Student: The target is the PadR N-terminal domain-containing transcription regulator: MNTDNAKSQMRKGMLEYCVLLLLSRQASYATDIIAQLKEAELIVVEGTLYPLLSRLKKDGLLSYQWQESTQGPPRKYYELTEDGRTALQELNSAWAQLTRTVDLLKQNQV

The starting antibody Fv is: VH: EVQLVQSGAEVKKPGSSVKVSCKASGYTFTEYDMSWVRQAPGQGLEWMGEIFPHEDESYYAQKFQGRVTITADESTSTAYMELSSLRSEDTAVYYCARDGDDGIPAAYWGQGTLVTVSS VL: NFMLTQPHSVSESPGKTVTISCTRSSGSFRYGPVQWYQQRPGSAPTTVIYRIDKRLSGVPDRFSGSIDSSSNSASLTISGLKTEDEADYYCQSFDYSTGHEVFGGGTKLTVL

Predicted structure:
């Protein structure tokens, strides 16, 4: 098994959840989302993030408003919708269940 | 009034390229994202990719990666889809579609551009 | 990745109700990822339903959408069927793992 490929597949499944988590704390610009992911040791580039944000917006899980900027053109300011908060609650529960399963299996390896 | 007007039909030979335009009017071009979808004769719809004009980024379906280039020119409010290394199975009607307010997917569609690939 | 499967064709008489199904091969229809498009012969598609059950402005209220989590399917229902409803209908959803948009194969609705 190529462990680099396995790590990549695991991270792809998590990015949607991480974005929803960040937006649940505070509405943000895409650059803030990238910066916060980097601070949490998850490096993403704009070319990876924008398709995800578009998908989440089209699914109605997030929305944005144009915000005026003193240093350039208006910027998209993203926030969770009510449906996005509901989806996050479901993902939180699914993550908790997965974590319990993995932890139980790791205990049996010791 | 939102309008998406596409370029006219084209006949192309295998191995060549085609560039289809989609001229937008009635709105601020960079405020909405745009998708490209094609439909082979008698077949269903197939998503090709998306452009984010504000971010100046594009994203492509894996099937077309390496053959498709989607671009936009803000100064003319025009998006372009270029498909290279054409084959007979690329014969299709190509559509541009703009998202609606509140992220409603594909709320406005262009009239379509028939591209015929024949020897 | 997944596929969306629709019946190839359905038919029904004017005034009746028809339901067009859209079954997802793997993964769940969650969050409201299903759109429905109508395409009349020789025309571009038009959006009729988005996010499972919301009608686009101008779409008659006899068009409705729903989802059944137990069968992992979505449905477009057209009541009071009219001859102008004769068209091809496509469901569409998003593949979260790739970010790609996925269309169903389409269903030809005939109004007899």
């Amino acid at each position: 098994m190529n462990t680099d490929n396995a790590k990549s597949q695991m991270r792809k499944g998590m990015l949607e959840y991480c974005v929803l988590l960040l937006l649940s704390r505070q509405a943000s610009y895409a650059t803030d989302i990238i910066a916060q992911l980097k601070e949490a040791e998850l490096i993403v580039v704009e070319g990876t993030l924008y398709p995800l944000l578009s998908r989440l917006k089209k699914d109605g899980l997030l929305s944005y408003q144009w915000q005026e900027s003193t240093q350039g053109p208006p910027r998209k300011y993203y926030e969770l919708t009510e449906d996005g908060r509901t989806a996050l609650q479901e993902l939180n529960s699914a993550w908790a269940q997965l974590t319990r399963t993995v932890d139980l299996l790791k205990q049996n390896q010791v | 009034e939102v309008q998406l007007v596409q370029s006219g039909a084209e006949v192309k030979k295998p191995g060549s390229s085609v560039k289809v335009s989609c001229k937008a009017s009635g709105y601020t071009f960079t405020e909405y994202d745009m998708s490209w979808v094609r439909q082979a004769p008698g077949q269903g719809l197939e998503w090709m990719g998306e452009i984010f004009p504000h971010e100046d980024e594009s994203y492509y379906a894996q099937k077309f990666q390496g053959r498709v280039t989607i671009t936009a020119d803000e100064s003319t409010s025009t998006a372009y889809m270029e498909l290279s290394s054409l084959r007979s199975e690329d014969t299709a009607v190509y559509y541009c579609a703009r998202d609606g307010d509140d992220g409603i997917p594909a709320a406005y569609w262009g009239q379509g551009t028939l591209v015929t690939v024949s020897s | 990745n997944f596929m969306l499967t629709q019946p190839h064709s359905v038919s029904e008489s004017p005034g009746k109700t028809v339901t067009i199904s859209c079954t997802r091969s793997s993964g769940s229809f969650r969050y409201g990822p299903v759109q429905w498009y109508q395409q009349r012969p020789g025309s571009a598609p038009t959006t009729v339903i988005y996010r499972i059950d919301k009608r686009l402005s101008g779409v008659p209220d006899r068009f409705s959408g729903s989802i059944d989590s137990s069968s992992n399917s979505a449905s477009l229902t057209i009541s009071g069927l009219k001859t102008e409803d004769e068209a091809d209908y496509y469901c569409q959803s998003f593949d979260y793992s790739t970010g790609h948009e996925v269309f169903g194969g389409g269903t030809k609705l005939t109004v007899l």

Where do they meet?

Tutor: Mainly along the target's helical stretch from Gly47 to Asp59, rich in basic residues, and on strands carrying Trp66 and Lys76. Antibody residues take H: for heavy or L: for light and are numbered sequentially along each chain; target residues have no prefix. All structures and outcomes here are computed predictions, untested by experiment.

Student: The first trial is H:E57Y. H:Glu57 rests against Tyr50, close to Glu46. Is the mutation favourable?

Tutor: Yes, it is predicted to be highly favourable. The tyrosine lies against Gly47, Tyr50 and Pro51 and hydrogen-bonds to the Gly47 backbone. It probably relieves repulsion from Glu46 while covering more surface. This variant becomes the template, the best design so far, on which further mutations are made.

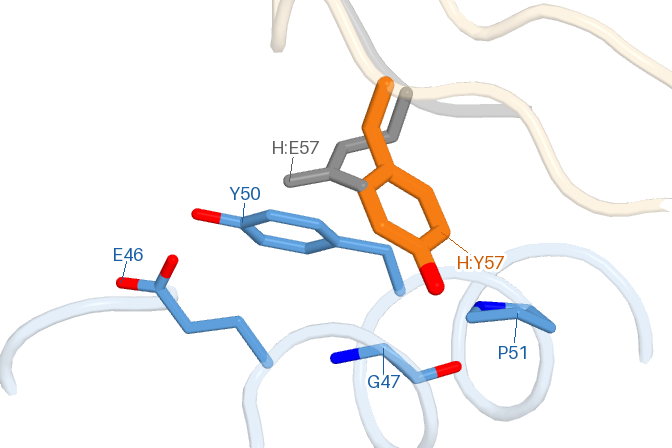
H:E57Y with Glu46, Gly47, Tyr50 and Pro51, showing the old side chain in gray, the new in orange and target residues in blue. In every panel, a dashed line is a polar contact in that particular model; the text goes by what most predictions agree on, which may be fewer bonds.

Student: H:D99Q comes with L:S97Q. H:Asp99 forms a salt bridge with Lys58, while L:Ser97 grazes Lys12. How does this variant bind compared with the template?

Tutor: Much more weakly, by prediction. H:Gln99 hydrogen-bonds to Lys57 instead, and L:Gln97 only brushes Gln9 and Lys12. Losing the charge pair is the likely cost, though neither mutation is tried alone.

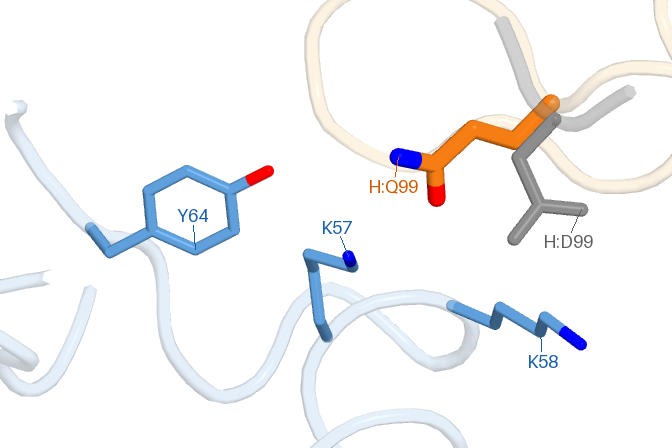
H:D99Q with Lys57, Lys58 and Tyr64.

Student: H:F52S replaces a ring that sits against Tyr50, Pro51 and Ser54. Better, worse or a tie?

Tutor: Far worse in the model. Serine hydrogen-bonds to Lys76 but gives up the ring's packing, and L:Tyr96 loses contacts too. One polar contact seems a poor substitute for a broad nonpolar face.

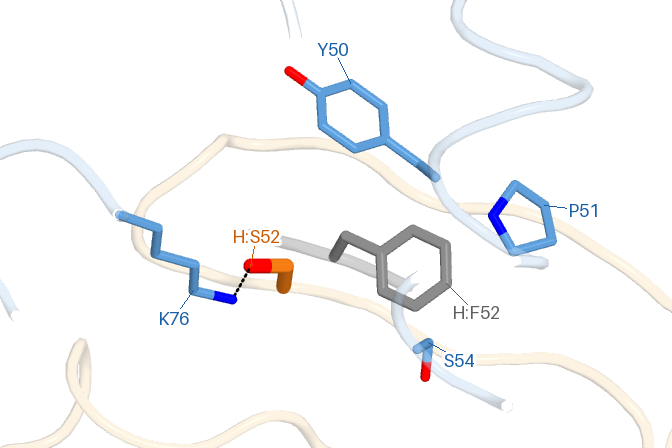
H:F52S with Tyr50, Pro51, Ser54 and Lys76.

Student: H:F52R swaps that same ring for arginine. Is binding up, down or flat?

Tutor: Predicted binding is down, so H:Phe52 stays. Arginine still touches Tyr50 and hydrogen-bonds to Ser54 and Tyr78. However, it loses Pro51 and brings positive charge near Lys76, which may outweigh those bonds.

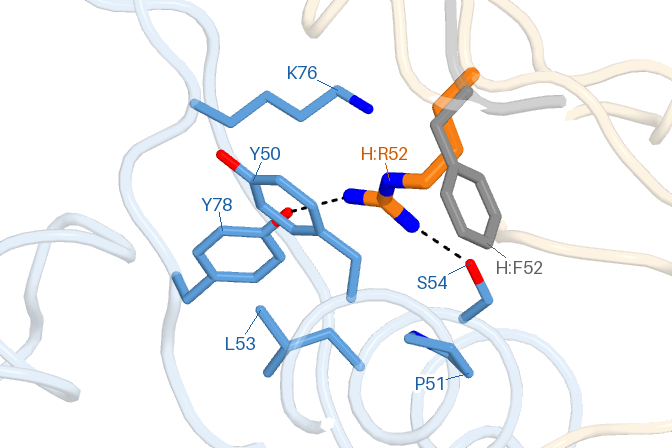
H:F52R with Tyr50, Pro51, Leu53, Ser54, Lys76 and Tyr78.

Student: L:G99L changes a glycine whose backbone hydrogen-bonds to Arg55. Is that favourable?

Tutor: Yes, the prediction favours it, and it joins the template. Leucine settles against Thr48 and Leu52, probably burying nonpolar surface that glycine leaves uncovered. Among other shifts, L:Glu101 gains a salt bridge to Arg55, while H:Asp33 loses one to Lys76.

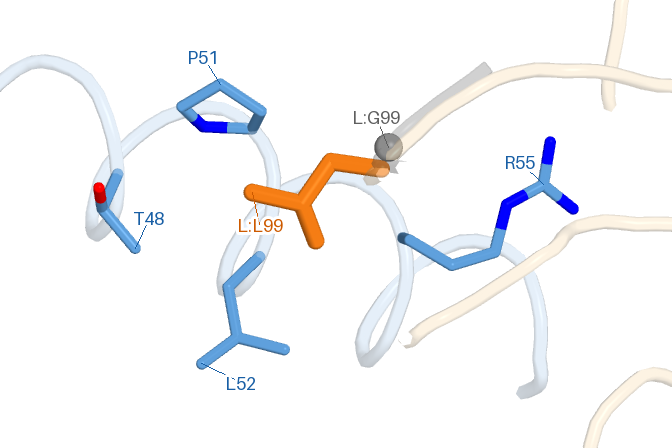
L:G99L with Thr48, Pro51, Leu52 and Arg55.

Student: H:E31S shortens a glutamate that leans on Trp66. How does binding compare?

Tutor: It is expected to be about the same, so the template stands. Serine only skims Tyr64 and Trp66, suggesting that the glutamate's contact contributes little.

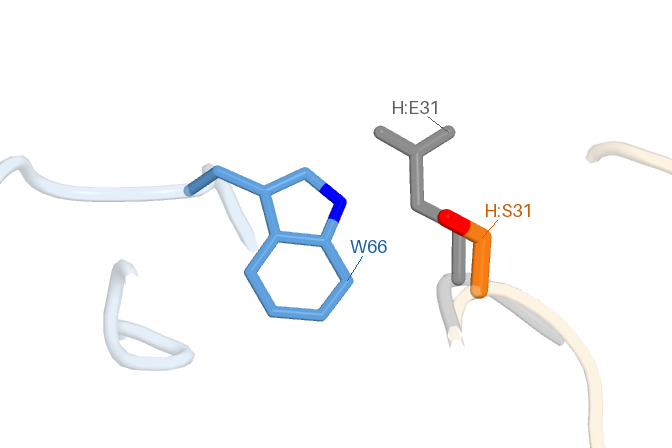
H:E31S with Trp66.

Student: L:P33S is paired with L:E101D. L:Pro33 touches Asp59, and L:Glu101 forms salt bridges with Arg55 and Lys58. Better, worse or a tie?

Tutor: Better, as computed, and both enter the template. L:Ser33 hydrogen-bonds to Arg55 and Asp59, while L:Asp101 keeps only the Arg55 bridge. L:Arg30 and L:Tyr31 also engage Glu16. A hydroxyl plausibly suits this charged patch better than proline does, but the credit belongs to the pair.

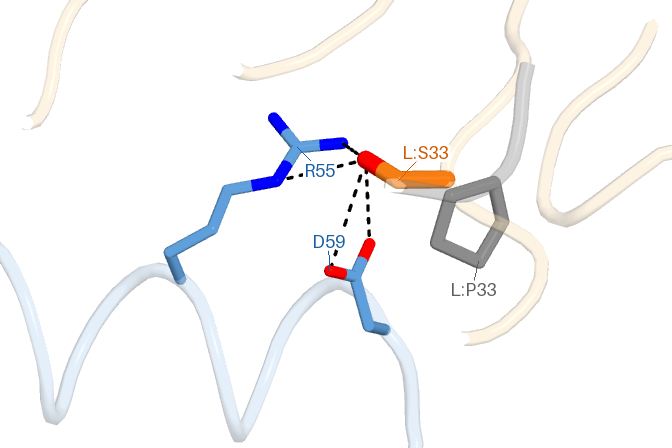
L:P33S with Arg55 and Asp59.

Student: L:Q35D puts an acid where glutamine hardly reaches Arg55. Up, down or flat?

Tutor: Flat in the prediction, so it is not kept. Aspartate forms a salt bridge with Arg55, but H:Pro105 leaves Lys58 and L:Arg51 loses its bond to the Lys57 backbone. These may cancel out, and Arg55 already has an acidic partner.

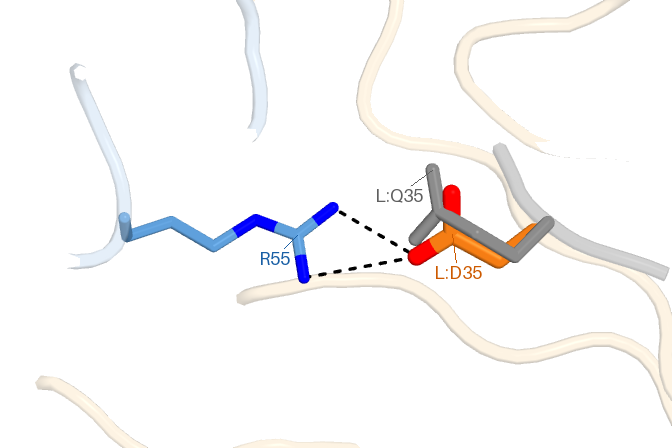
L:Q35D with Arg55.

Student: H:F52V comes with H:G103Y. H:Phe52 covers Tyr50, Pro51 and Ser54, while H:Gly103 just brushes Lys57 and Lys58. Is the combination favourable?

Tutor: It is predicted to be neutral, leaving the template unchanged. H:Val52 only grazes Lys76, whereas H:Tyr103 lies along Lys57, Ser63 and Tyr64 and hydrogen-bonds to the Tyr64 backbone. Given the other replacements of H:Phe52, the new tyrosine may be offsetting a loss.

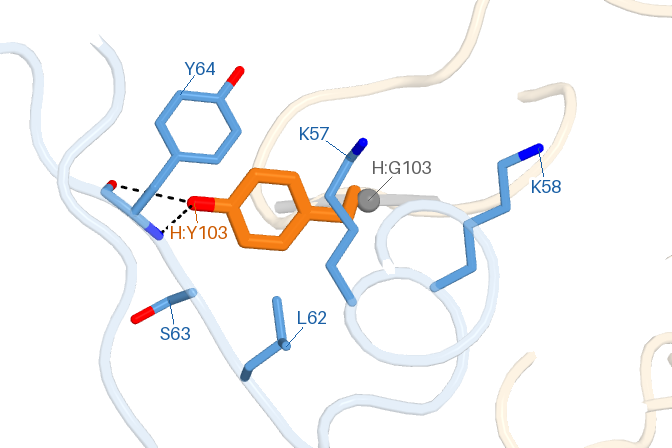
H:G103Y with Lys57, Lys58, Leu62, Ser63 and Tyr64.

Student: L:F94Y adds a hydroxyl to a ring resting on Arg55. How does this variant bind?

Tutor: In the model, much as the template does, so it is set aside. Tyrosine touches Lys58 and Asp59 as well as Arg55. Meanwhile H:Glu50 switches from Lys58 to Arg55, and L:Ser33 loses its Arg55 bond. Contacts seem to be reshuffled without net benefit.

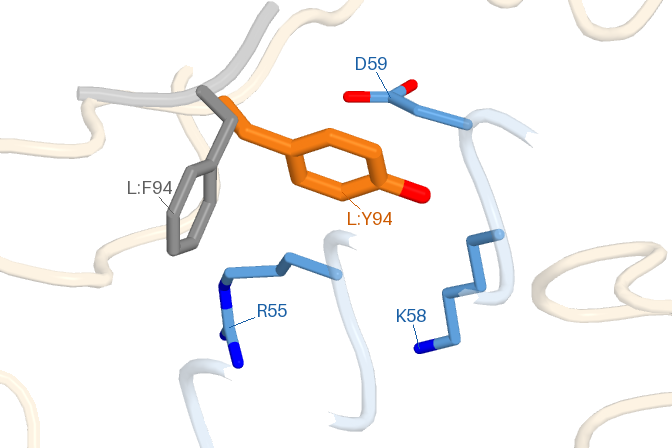
L:F94Y with Arg55, Lys58 and Asp59.

Student: H:Y59M replaces a tyrosine lying against Pro51. Better, worse or a tie?

Tutor: A predicted tie, and the template stays. Methionine keeps the Pro51 contact, although H:Phe52 slips off Tyr50. An aromatic ring appears unnecessary here.

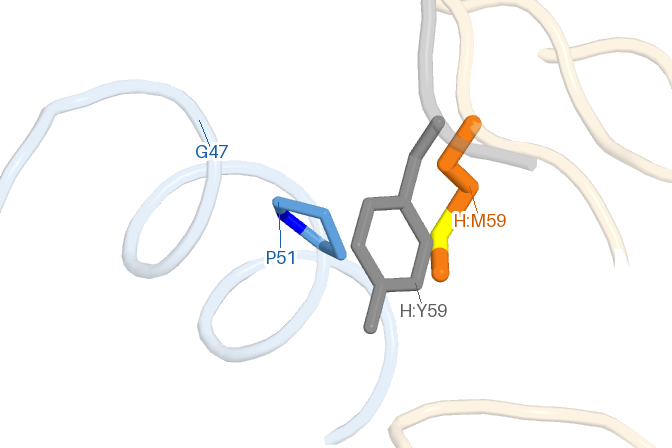
H:Y59M with Gly47 and Pro51.

Student: H:Y59G removes that side chain from Pro51 altogether. Up, down or flat?

Tutor: Computed binding is flat, so H:Tyr59 remains. Glycine makes no lasting target contact, and H:Glu50 loses its bridge to Lys58. Packing from this position seems dispensable.

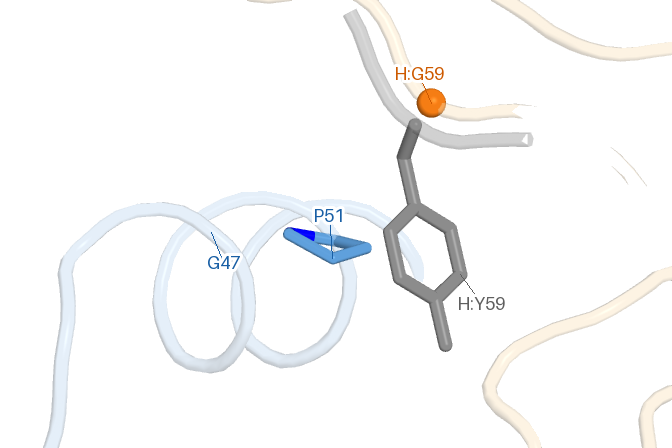
H:Y59G with Gly47 and Pro51.

Student: H:Y57E is combined with L:Y96P. H:Tyr57 now touches Gly47 and Tyr50. L:Tyr96 nestles among Glu16, Leu52, Arg55 and Leu56 and hydrogen-bonds to Asp59. Is this favourable?

Tutor: No, it is predicted to be unfavourable, and neither is kept. H:Glu57 retains only Tyr50, L:Pro96 scarcely meets Glu16, and L:Tyr31 and L:Ser33 lose hydrogen bonds. The first trial suggests that restoring glutamate hurts. Losing the L:Tyr96 ring may hurt too, but its share is unknown.

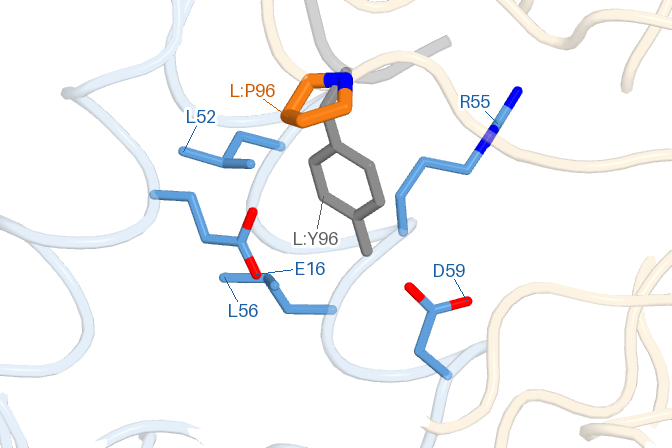
L:Y96P with Glu16, Leu52, Arg55, Leu56 and Asp59.

Student: H:G103Q comes with L:Y96W, changing the glycine beside Lys57 and Lys58 and the tyrosine bonded to Asp59. How does binding compare with the template?

Tutor: It is modelled as weaker. H:Gln103 contacts Lys57 and hydrogen-bonds to the Leu62 backbone. L:Trp96 keeps the tyrosine's packing partners but lacks its bond to Asp59. That suggests the hydroxyl matters, although the glutamine could also be responsible.

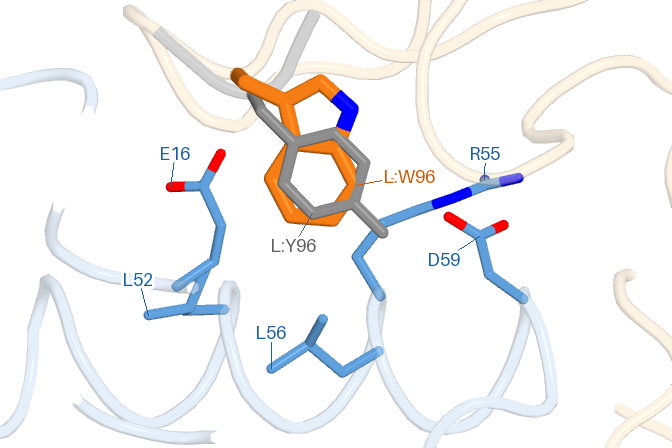
L:Y96W with Glu16, Leu52, Arg55, Leu56 and Asp59.

Student: Which design ranks highest overall?

Tutor: The template carrying H:E57Y, L:G99L, L:P33S and L:E101D, which is predicted to bind far better than the start: VH: EVQLVQSGAEVKKPGSSVKVSCKASGYTFTEYDMSWVRQAPGQGLEWMGEIFPHEDYSYYAQKFQGRVTITADESTSTAYMELSSLRSEDTAVYYCARDGDDGIPAAYWGQGTLVTVSS VL: NFMLTQPHSVSESPGKTVTISCTRSSGSFRYGSVQWYQQRPGSAPTTVIYRIDKRLSGVPDRFSGSIDSSSNSASLTISGLKTEDEADYYCQSFDYSTLHDVFGGGTKLTVL

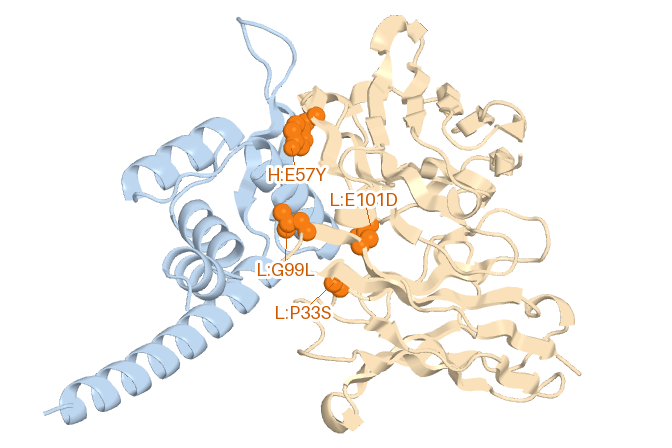
The whole final complex, with the target pale blue, the binder pale orange and side chains that differ from the start as orange spheres.

Student: What does this target want from a binder?

Tutor: The predictions favour aromatic and nonpolar cover from Gly47 to Ser54, supplied by H:Phe52, H:Tyr57 and L:Leu99. Further along, they favour acids facing basic residues, with H:Asp99 at Lys58 and L:Asp101 at Arg55, and hydroxyls facing Asp59, from L:Ser33 and the well-packed L:Tyr96. The evidence for those acids and hydroxyls comes from paired mutations, so it is less certain.

H:Glu31 and H:Tyr59 tolerate smaller residues, and extra contacts from L:Q35D or L:F94Y bring no clear predicted gain. The models argue against an acid near Glu46, a positive charge near Lys76, neutralising H:Asp99, or shrinking H:Phe52 without adding packing elsewhere.